# Side-chain requirements of a minibinder for a Bacillaceae endonuclease-like protein

A tyrosine on one of the target's strands gives this site its character, offering a ring to pack against and a hydroxyl to hydrogen-bond with. The target is a putative restriction endonuclease domain-containing protein from Bacillaceae, and the binder is a helical miniprotein of 92 residues. All structures and binding effects described here are inferred by computation, not observed.

Target sequence: MVLPQESNSLSYAQYMELEDDIQYEVIDGQIYNMSPSPNVKHQAIAMELATEFNLFFRNQKCMVLGEMDVCLCGKRDVTQENEWVKPDIMIVCDKTKIQENYISGAPDLIVEILSKSTAKIDKMIKFNRYQRAGVKEYWIVDPAHEIIDIYKLENNLYKQGGTYANNEVINVGIVDDLSINLKDVFRDNGI

Starting binder: SYKEKKEEILKLDLDEALEKLVEYKNDVTELLMVLIDIMIKAQFDKGEGKDDKEGAKLFIKYLEQLKEVFKDDKESVSFFDSLIKFYEKVVQ

Folding the sequences together gives this model.
């Protein structure tokens, strides 16, 4: 017996009208319910990364955002959008993609911070979908092992940009002069 | 450490790396985290200075092998099928 799979029937325009406590992602027609609130370590890492990005980008054209819906297809008519994600952190350099309540089109850089419930989605499903969408740089942060895997788009395919441990420095690939010391990012180490 | 285990596997040739992947079979999360890196390595190690179509053909071959290893995990098989379909378009 094959159980029914959750499939999406709503456009993003219709999804936007739902109650604020109803949140999910849609990738390739499949619904992925949002996990319970992330734990303290996840939030601490997210805040440290966002701080490092904002210290650099606040005087640049790119915008650093977190927890905002992204319609990866970037369709002009939002009633035709039927796929969306909500990345932990993103950097958007094309301001024409920034709408009042969502991002229309691929961000330049996305960070996803793993939890046990999201690891398959981030490593398998989102990896493939972000590659197809043209997201130039994809960071997968593993709080349990305190590493960051970086993938960089080259000729429409992701290339390994490195695996970095908590004592290393990352150069952010979408700009020339931003380095992030991972000791600062993973400093909340007792919990 | 996990990083050291990943780096050790990624130094192997592709056939050896895939054989070692079985060692992660009992930890699906670690398995998936290493799997994507192995597939990216195969894509660029064979295709460096070569046609993207040759790299894609090799990817498809290894994705079919991985489907057999993970045949009892329907979500993994579906993911590999999605990647195969994507790279079949690259071959075209």
């Amino acid at each position: 017996m094959v159980l029914p799979q959750e499939s999406n029937s709503l456009s993003y325009a219709q999804y936007m009208e739902l109650e604020d406590d109803i949140q999910y992602e849609v990738i390739d027609g499949q619904i992925y319910n949002m996990s319970p609130s992330p734990n303290v370590k996840h939030q601490a890492i997210a805040m440290e990364l966002a701080t490092e990005f904002n210290l650099f980008f606040r005087n640049q054209k790119c915008m650093v955002l977190g927890e905002m819906d992204v319609c990866l297809c970037g369709k002009r008519d939002v009633t035709q959008e039927n796929e969306w994600v909500k990345p932990d952190i993103m950097i958007v350099c094309d301001k024409t993609k920034i709408q009042e309540n969502y991002i229309s089109g691929a961000p330049d850089l996305i960070v996803e911070i793993l939890s046990k419930s999201t690891a398959k989605i981030d490593k398998m499903i989102k990896f493939n979908r972000y590659q197809r969408a043209g997201v130039k740089e994809y960071w997968i942060v593993d709080p349990a092992h305190e590493i960051i895997d970086i993938y960089k788009l080259e000729n429409n395919l992701y290339k390994q940009g490195g695996t970095y441990a908590n004592n290393e420095v990352i150069n952010v690939g979408i700009v020339d002069d931003l380095s992030i010391n991972l000791k600062d990012v993973f400093r909340d180490n007792g919990i | 450490s996990y990083k050291e285990k990943k780096e050790e596997i990624l130094k192997l040739d592709l056939d050896e790396a895939l054989e070692k992947l079985v060692e992660y079979k009992n930890d699906v999360t670690e398995l998936l985290m290493v799997l994507i890196d192995i597939m990216i390595k195969a894509q660029f190690d064979k295709g460096e200075g070569k046609d993207d179509k040759e790299g894609a053909k090799l990817f498809i071959k290894y994705l079919e092998q991985l489907k057999e290893v993970f045949k009892d995990d329907k979500e993994s098989v579906s993911f590999f099928d999605s990647l195969i379909k994507f790279y079949e378009k690259v071959v075209q």

In the starting design, binder helix 3 surrounds that tyrosine, Tyr151, with Ile36, Asp37 and Ile40. On binder helix 1, Lys3 and Lys6 form salt bridges with target Glu168 and Asp149, while helix 5 rests against target residues including Met124 and Asn128. Each mutant is compared with the template, meaning the best design so far.

## 1. Q43R

By the model, Q43R makes the design more likely to bind. Gln43, on binder helix 3, only grazes target Leu157, and the longer arginine lightly touches Gln131 as well. The pose also shifts: binder Leu35 and Ile36 gain target Met124, and binder Phe79 gains Ile121, while helix 3 gives up some packing against target Lys123 and Lys159. The benefit may owe more to this reseating than to the arginine's own contacts. This mutant becomes the template.

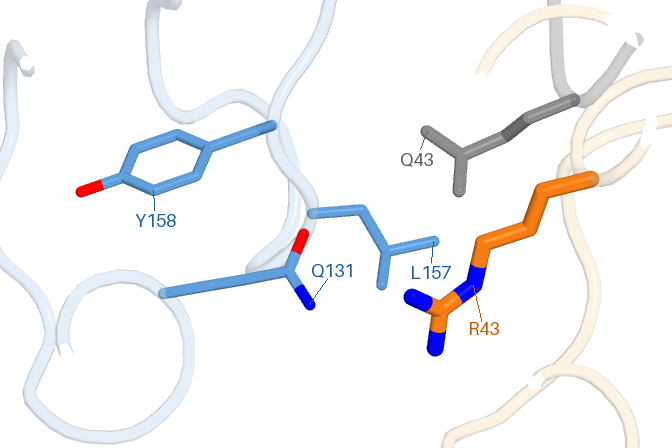
Q43R beside target Gln131, Leu157 and Tyr158, with the old side chain in gray, the new one in orange and target residues in blue. The close-ups each come from a single predicted structure, whose polar contacts are dashed; the text follows the consensus of the predictions, so the two can differ.

## 2. I40E

The I40E mutant is predicted to be far less likely to bind. In the template, Ile40 of helix 3 lies against target Phe127, Tyr151 and Gln160; with glutamate there, the model cannot place the binder reliably. Burying a carboxylate against aromatic rings probably costs hydration without supplying a compensating charge.

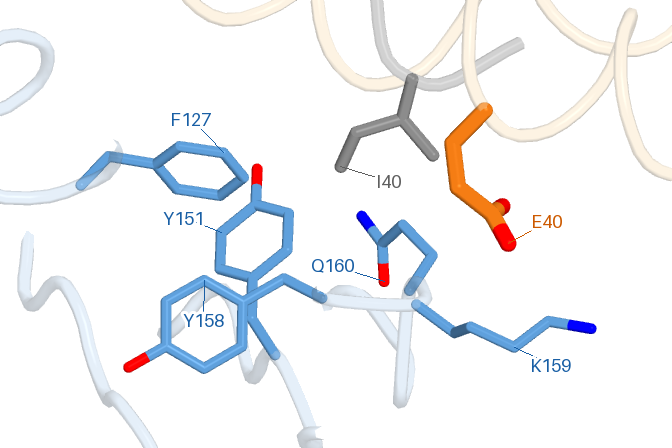
I40E among target Phe127, Tyr151, Tyr158, Lys159 and Gln160.

## 3. R43K

With R43K, modelled binding becomes much less likely. Binder Arg43 merely brushes target Gln131 and Leu157, yet the lysine mutant has no dependable pose. Positive charge alone is evidently insufficient. Arginine's reach or its broad guanidinium group may matter, although such light contacts do not explain so large a loss.

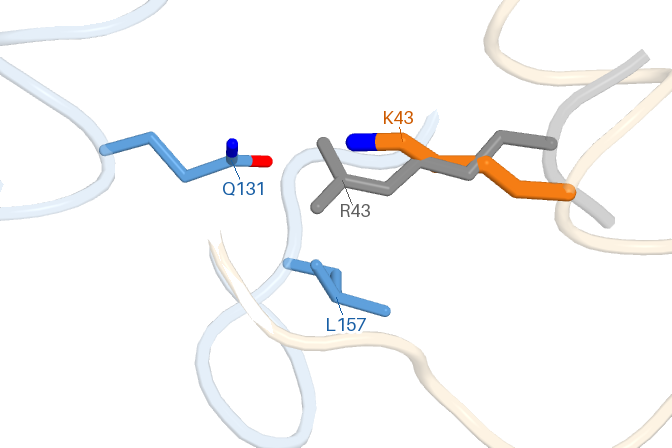
R43K next to target Gln131 and Leu157.

## 4. K3Q+D27N

The model finds K3Q+D27N far less likely to bind. Binder Lys3 forms a salt bridge with target Glu168, packs against Thr163 and hydrogen-bonds to its backbone, while Asp27, in a binder loop, hydrogen-bonds to target His145. Both become neutral amides, and the complex is left uncertain. Losing the salt bridge is a plausible cause, but the two substitutions cannot be separated.

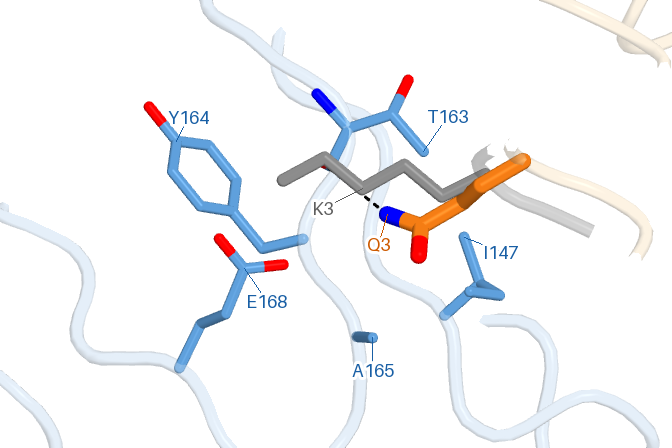
K3Q with target Ile147, Thr163, Tyr164, Ala165 and Glu168.

## 5. F86K

F86K sharply lowers the predicted likelihood of binding. The ring of Phe86, on binder helix 5, rests on Ile125 and Asn128 of a target helix, whereas lysine yields no credible arrangement. Lost packing may contribute, as may the addition of a cation near a target helix that already carries Lys120 and Lys123.

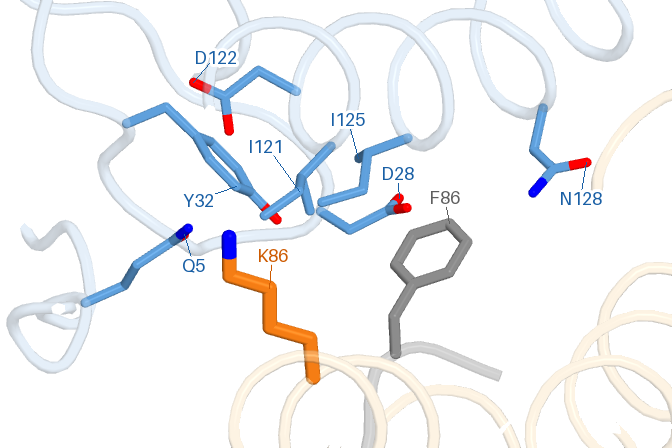
F86K with target Gln5, Asp28, Tyr32, Ile121, Asp122, Ile125 and Asn128.

## 6. D37E

D37E leaves the design less likely to bind, according to the model. Asp37 of binder helix 3 hydrogen-bonds to target Tyr151 and packs against it and Gln160, despite the nearby negative charge of target Asp149. Glutamate keeps the charge and adds a methylene, and the pose becomes unreliable. The shorter side chain may be what allows the hydrogen bond while keeping repulsion tolerable.

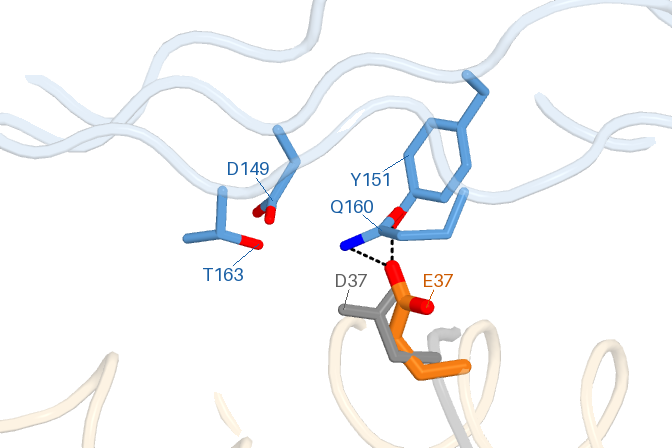
D37E near target Asp149, Tyr151, Gln160 and Thr163.

## 7. F86M

Binding is computed to be less likely with F86M. Methionine packs against target Ile125 and Asn128, just as binder Phe86 does, so the difference is not one of partners. A flexible chain probably covers this surface less effectively than a rigid ring, though it is better tolerated than lysine.

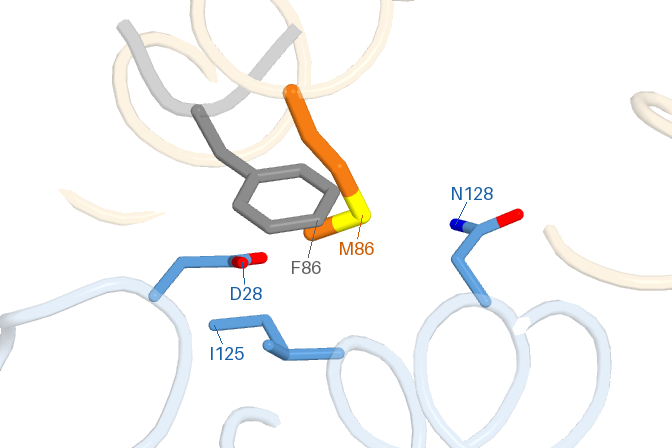
F86M beside target Asp28, Ile125 and Asn128.

## 8. E75K

The charge reversal E75K is far less likely to bind, by the model. Glu75 of binder helix 5 has only a glancing contact with target Met1 in the template, which hardly explains why the mutant lacks a settled pose. In the starting design, however, it forms a salt bridge with target Lys120, so a lysine here might meet repulsion.

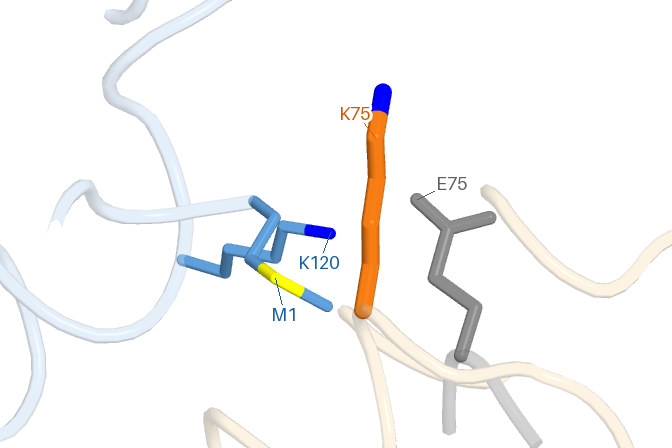
E75K laid onto the template's pose, with target Met1 and Lys120.

## 9. T29I

The model rates T29I as less likely to bind. Thr29, on binder helix 3, packs against target Leu114, while isoleucine loses that contact and only skims Lys120. Binder Met33 also parts from target Asp149. The larger, wholly nonpolar side chain appears to disturb the seating of this end of the helix.

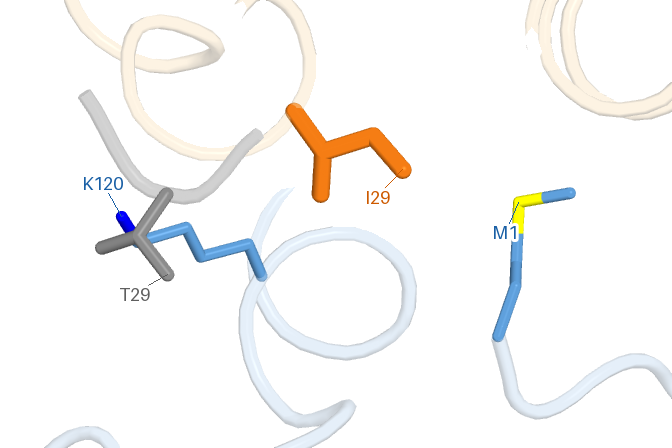
T29I with target Met1 and Lys120, the old binder laid onto the new pose.

## 10. M39R

M39R reduces the modelled chance of binding. Met39 of binder helix 3 lies against target Met124, a pairing of pliable nonpolar side chains, and the arginine mutant cannot be positioned with confidence. A charged group is probably a poor partner for this hydrophobic patch.

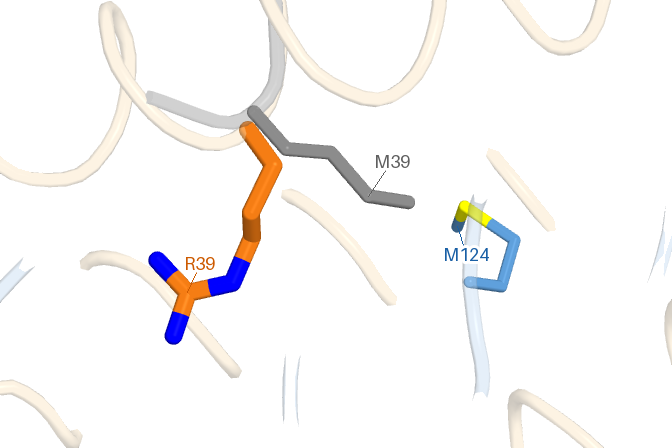
M39R opposite target Met124.

## 11. D37V+E75R

Together, D37V+E75R make predicted binding much less likely. Valine cannot reproduce the hydrogen bond from binder Asp37 to target Tyr151, and arginine reverses the charge of binder Glu75, which grazes target Met1. No trustworthy complex emerges. Either substitution could be responsible, since each position has already proved sensitive on its own.

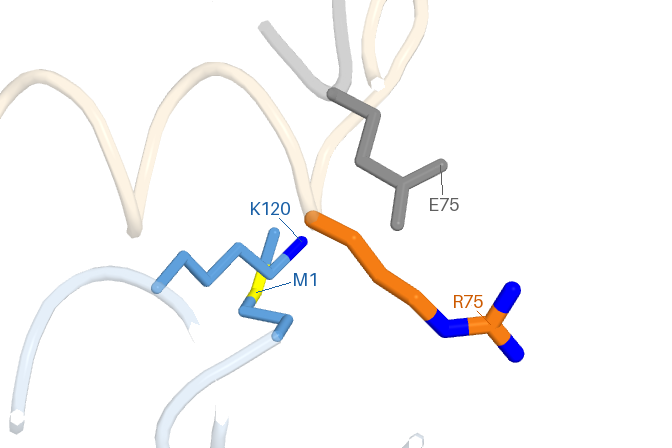
E75R superposed on the template's pose, near target Met1 and Lys120.

## 12. K3H

The K3H mutant is less likely to bind, in the model's estimate. Histidine at binder position 3 packs against target Ile147 and Thr163, but lacks lysine's salt bridge to Glu168 and hydrogen bond to the Thr163 backbone. On helix 5, binder Phe79 and Phe86 lose target Ile121 and Asn128, respectively. Packing alone seems unable to replace a long, charged donor.

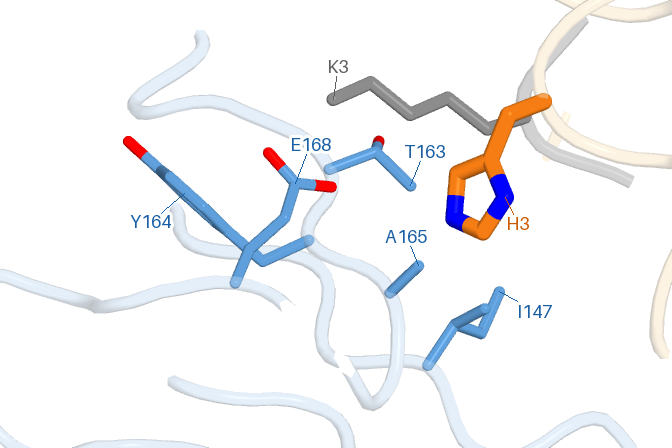
K3H among target Ile147, Thr163, Tyr164, Ala165 and Glu168.

## 13. M33K+D37V

For M33K+D37V, the computed likelihood of binding falls steeply. On binder helix 3, Met33 packs against target Ile140 and Asp149, and Asp37 hydrogen-bonds to target Tyr151. Adding a cation and removing an anion near Asp149 looks electrostatically attractive, yet the pose is unresolved. Lost packing and hydrogen bonding may outweigh any gain, though neither substitution is tested alone.

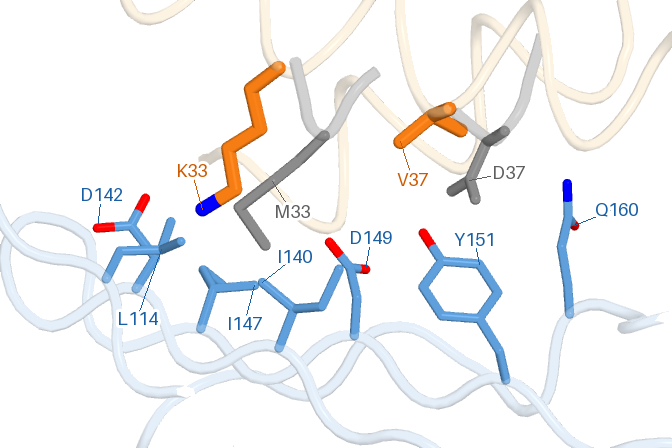
M33K+D37V laid onto the template's pose, with target Leu114, Ile140, Asp142, Ile147, Asp149, Tyr151 and Gln160.

## 14. K6L

By the model, K6L is far less likely to bind. Lys6 of binder helix 1 forms a salt bridge with target Asp149 and a hydrogen bond with Thr163. Leucine can make neither, and no reliable placement is found. The lysine may also offset the repulsion between target Asp149 and binder Asp37.

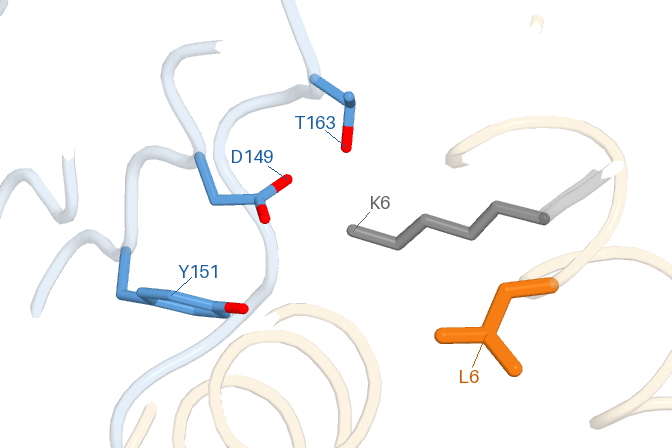
K6L overlaid on the template's pose, with target Asp149, Tyr151 and Thr163.

## 15. R43I

R43I gives a design that is expected to be much less likely to bind. The faint contacts of binder Arg43 with target Gln131 and Leu157 give way to an uncertain pose, although isoleucine might seem a natural partner for leucine. Glutamine, lysine and isoleucine all trail arginine, suggesting a need for its particular length and head group.

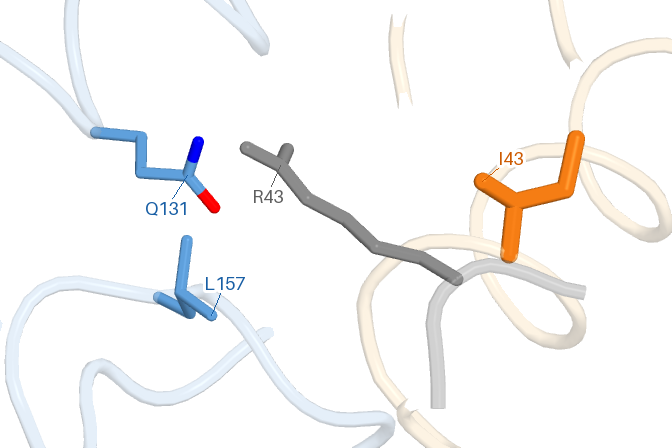
R43I laid onto the template's pose, beside target Gln131 and Leu157.

## 16. G49L

With G49L, the model considers binding far less likely. Gly49 sits in a binder loop just within reach of target Leu157, and the leucine mutant has no well-defined bound position. That slight contact explains little. The loop may require glycine's backbone freedom, or may lack room for a side chain.

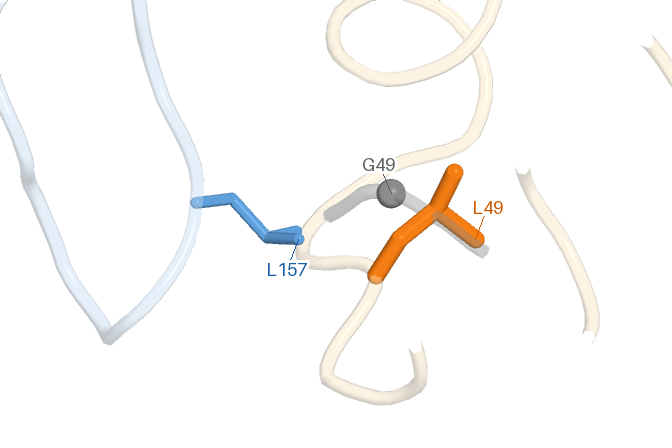
G49L near target Leu157.

## 17. Y2F

Y2F is more likely to bind, according to the model. Position 2 of binder helix 1 packs against target Ile147 with either ring, so the hydroxyl appears dispensable. Elsewhere, binder Lys6 gains packing against target Thr163, and binder Leu32 loses target Lys120. A less polar ring may let helix 1 settle better on the target's strands. Phe2 joins Arg43 in the template.

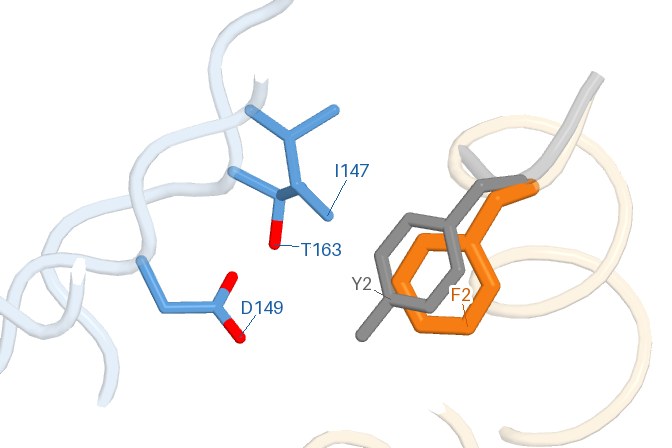
Y2F with target Ile147, Asp149 and Thr163.

## 18. I40V+F86D

I40V+F86D makes the design far more likely to bind, by the model. Binder Ile40 packs against target Phe127 and Tyr151, whereas the smaller valine meets Phe127 and Lys159. Binder position 86 leaves target Ile125 and Asn128, and its new aspartate forms a salt bridge with Lys120 and packs against Met124.

The pose shifts as well. Binder Phe2 gains target His145, and binder Thr29 and Leu32 gain Ala119. In exchange, Thr29 leaves target Leu114 and Asp142, and binder Asp27 loses its hydrogen bond to His145. Valine keeps position 40 nonpolar, and aspartate offers the lysine-bearing target helix a complementary charge that phenylalanine, methionine and lysine cannot. Both may support the new pose, but their contributions are not isolated. Both are kept.

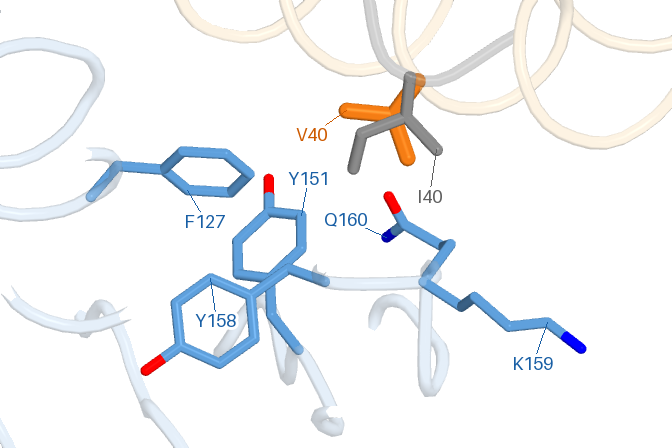
I40V among target Phe127, Tyr151, Tyr158, Lys159 and Gln160.

## The resulting design and what the target favors

The best design overall is Y2F+I40V+Q43R+F86D. The model finds it far more likely to bind than the starting design and predicts its interface with confidence.

Final binder: SFKEKKEEILKLDLDEALEKLVEYKNDVTELLMVLIDIMVKARFDKGEGKDDKEGAKLFIKYLEQLKEVFKDDKESVSFFDSLIKDYEKVVQ

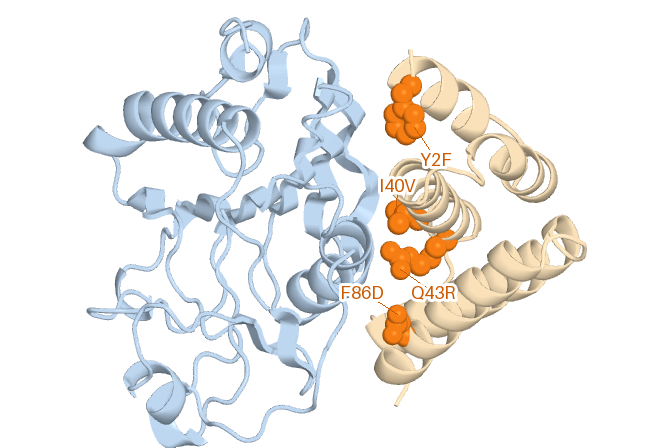
The whole final complex, with the target in pale blue, the binder in pale orange and side chains that differ from the start as orange spheres.

On binder helix 1, the predictions favor phenylalanine at position 2, against target His145 and Ile147, and lysines at positions 3 and 6, which pair with target Glu168 and Asp149 and hydrogen-bond to Thr163.

Binder helix 3 carries the center of the modelled interface. Its nonpolar Leu32, Met33, Ile36 and Val40 cover a target surface that includes Leu114, Ala119, Lys123 and Phe127, while the short Asp37 hydrogen-bonds to target Tyr151. Threonine is preferred to isoleucine at binder position 29. Arginine is favored at 43, where it finally packs against target Leu157 and hydrogen-bonds to the backbone of Tyr158. On binder helix 5, Asp86, favored in combination with Val40, pairs with target Lys120, while Leu83, Tyr87 and Val90 lie along the target helix around Met124 and Asn128.

In the templates tested, the predictions disfavor replacing the binder's lysines at 3 and 6, introducing arginine at 39 or glutamate at 40, lengthening Asp37, placing lysine at 75 or 86, and putting leucine in place of Gly49. They also argue against treating a lightly contacting residue as free to change, since substitutions at binder positions 43, 49 and 75 bring large predicted losses.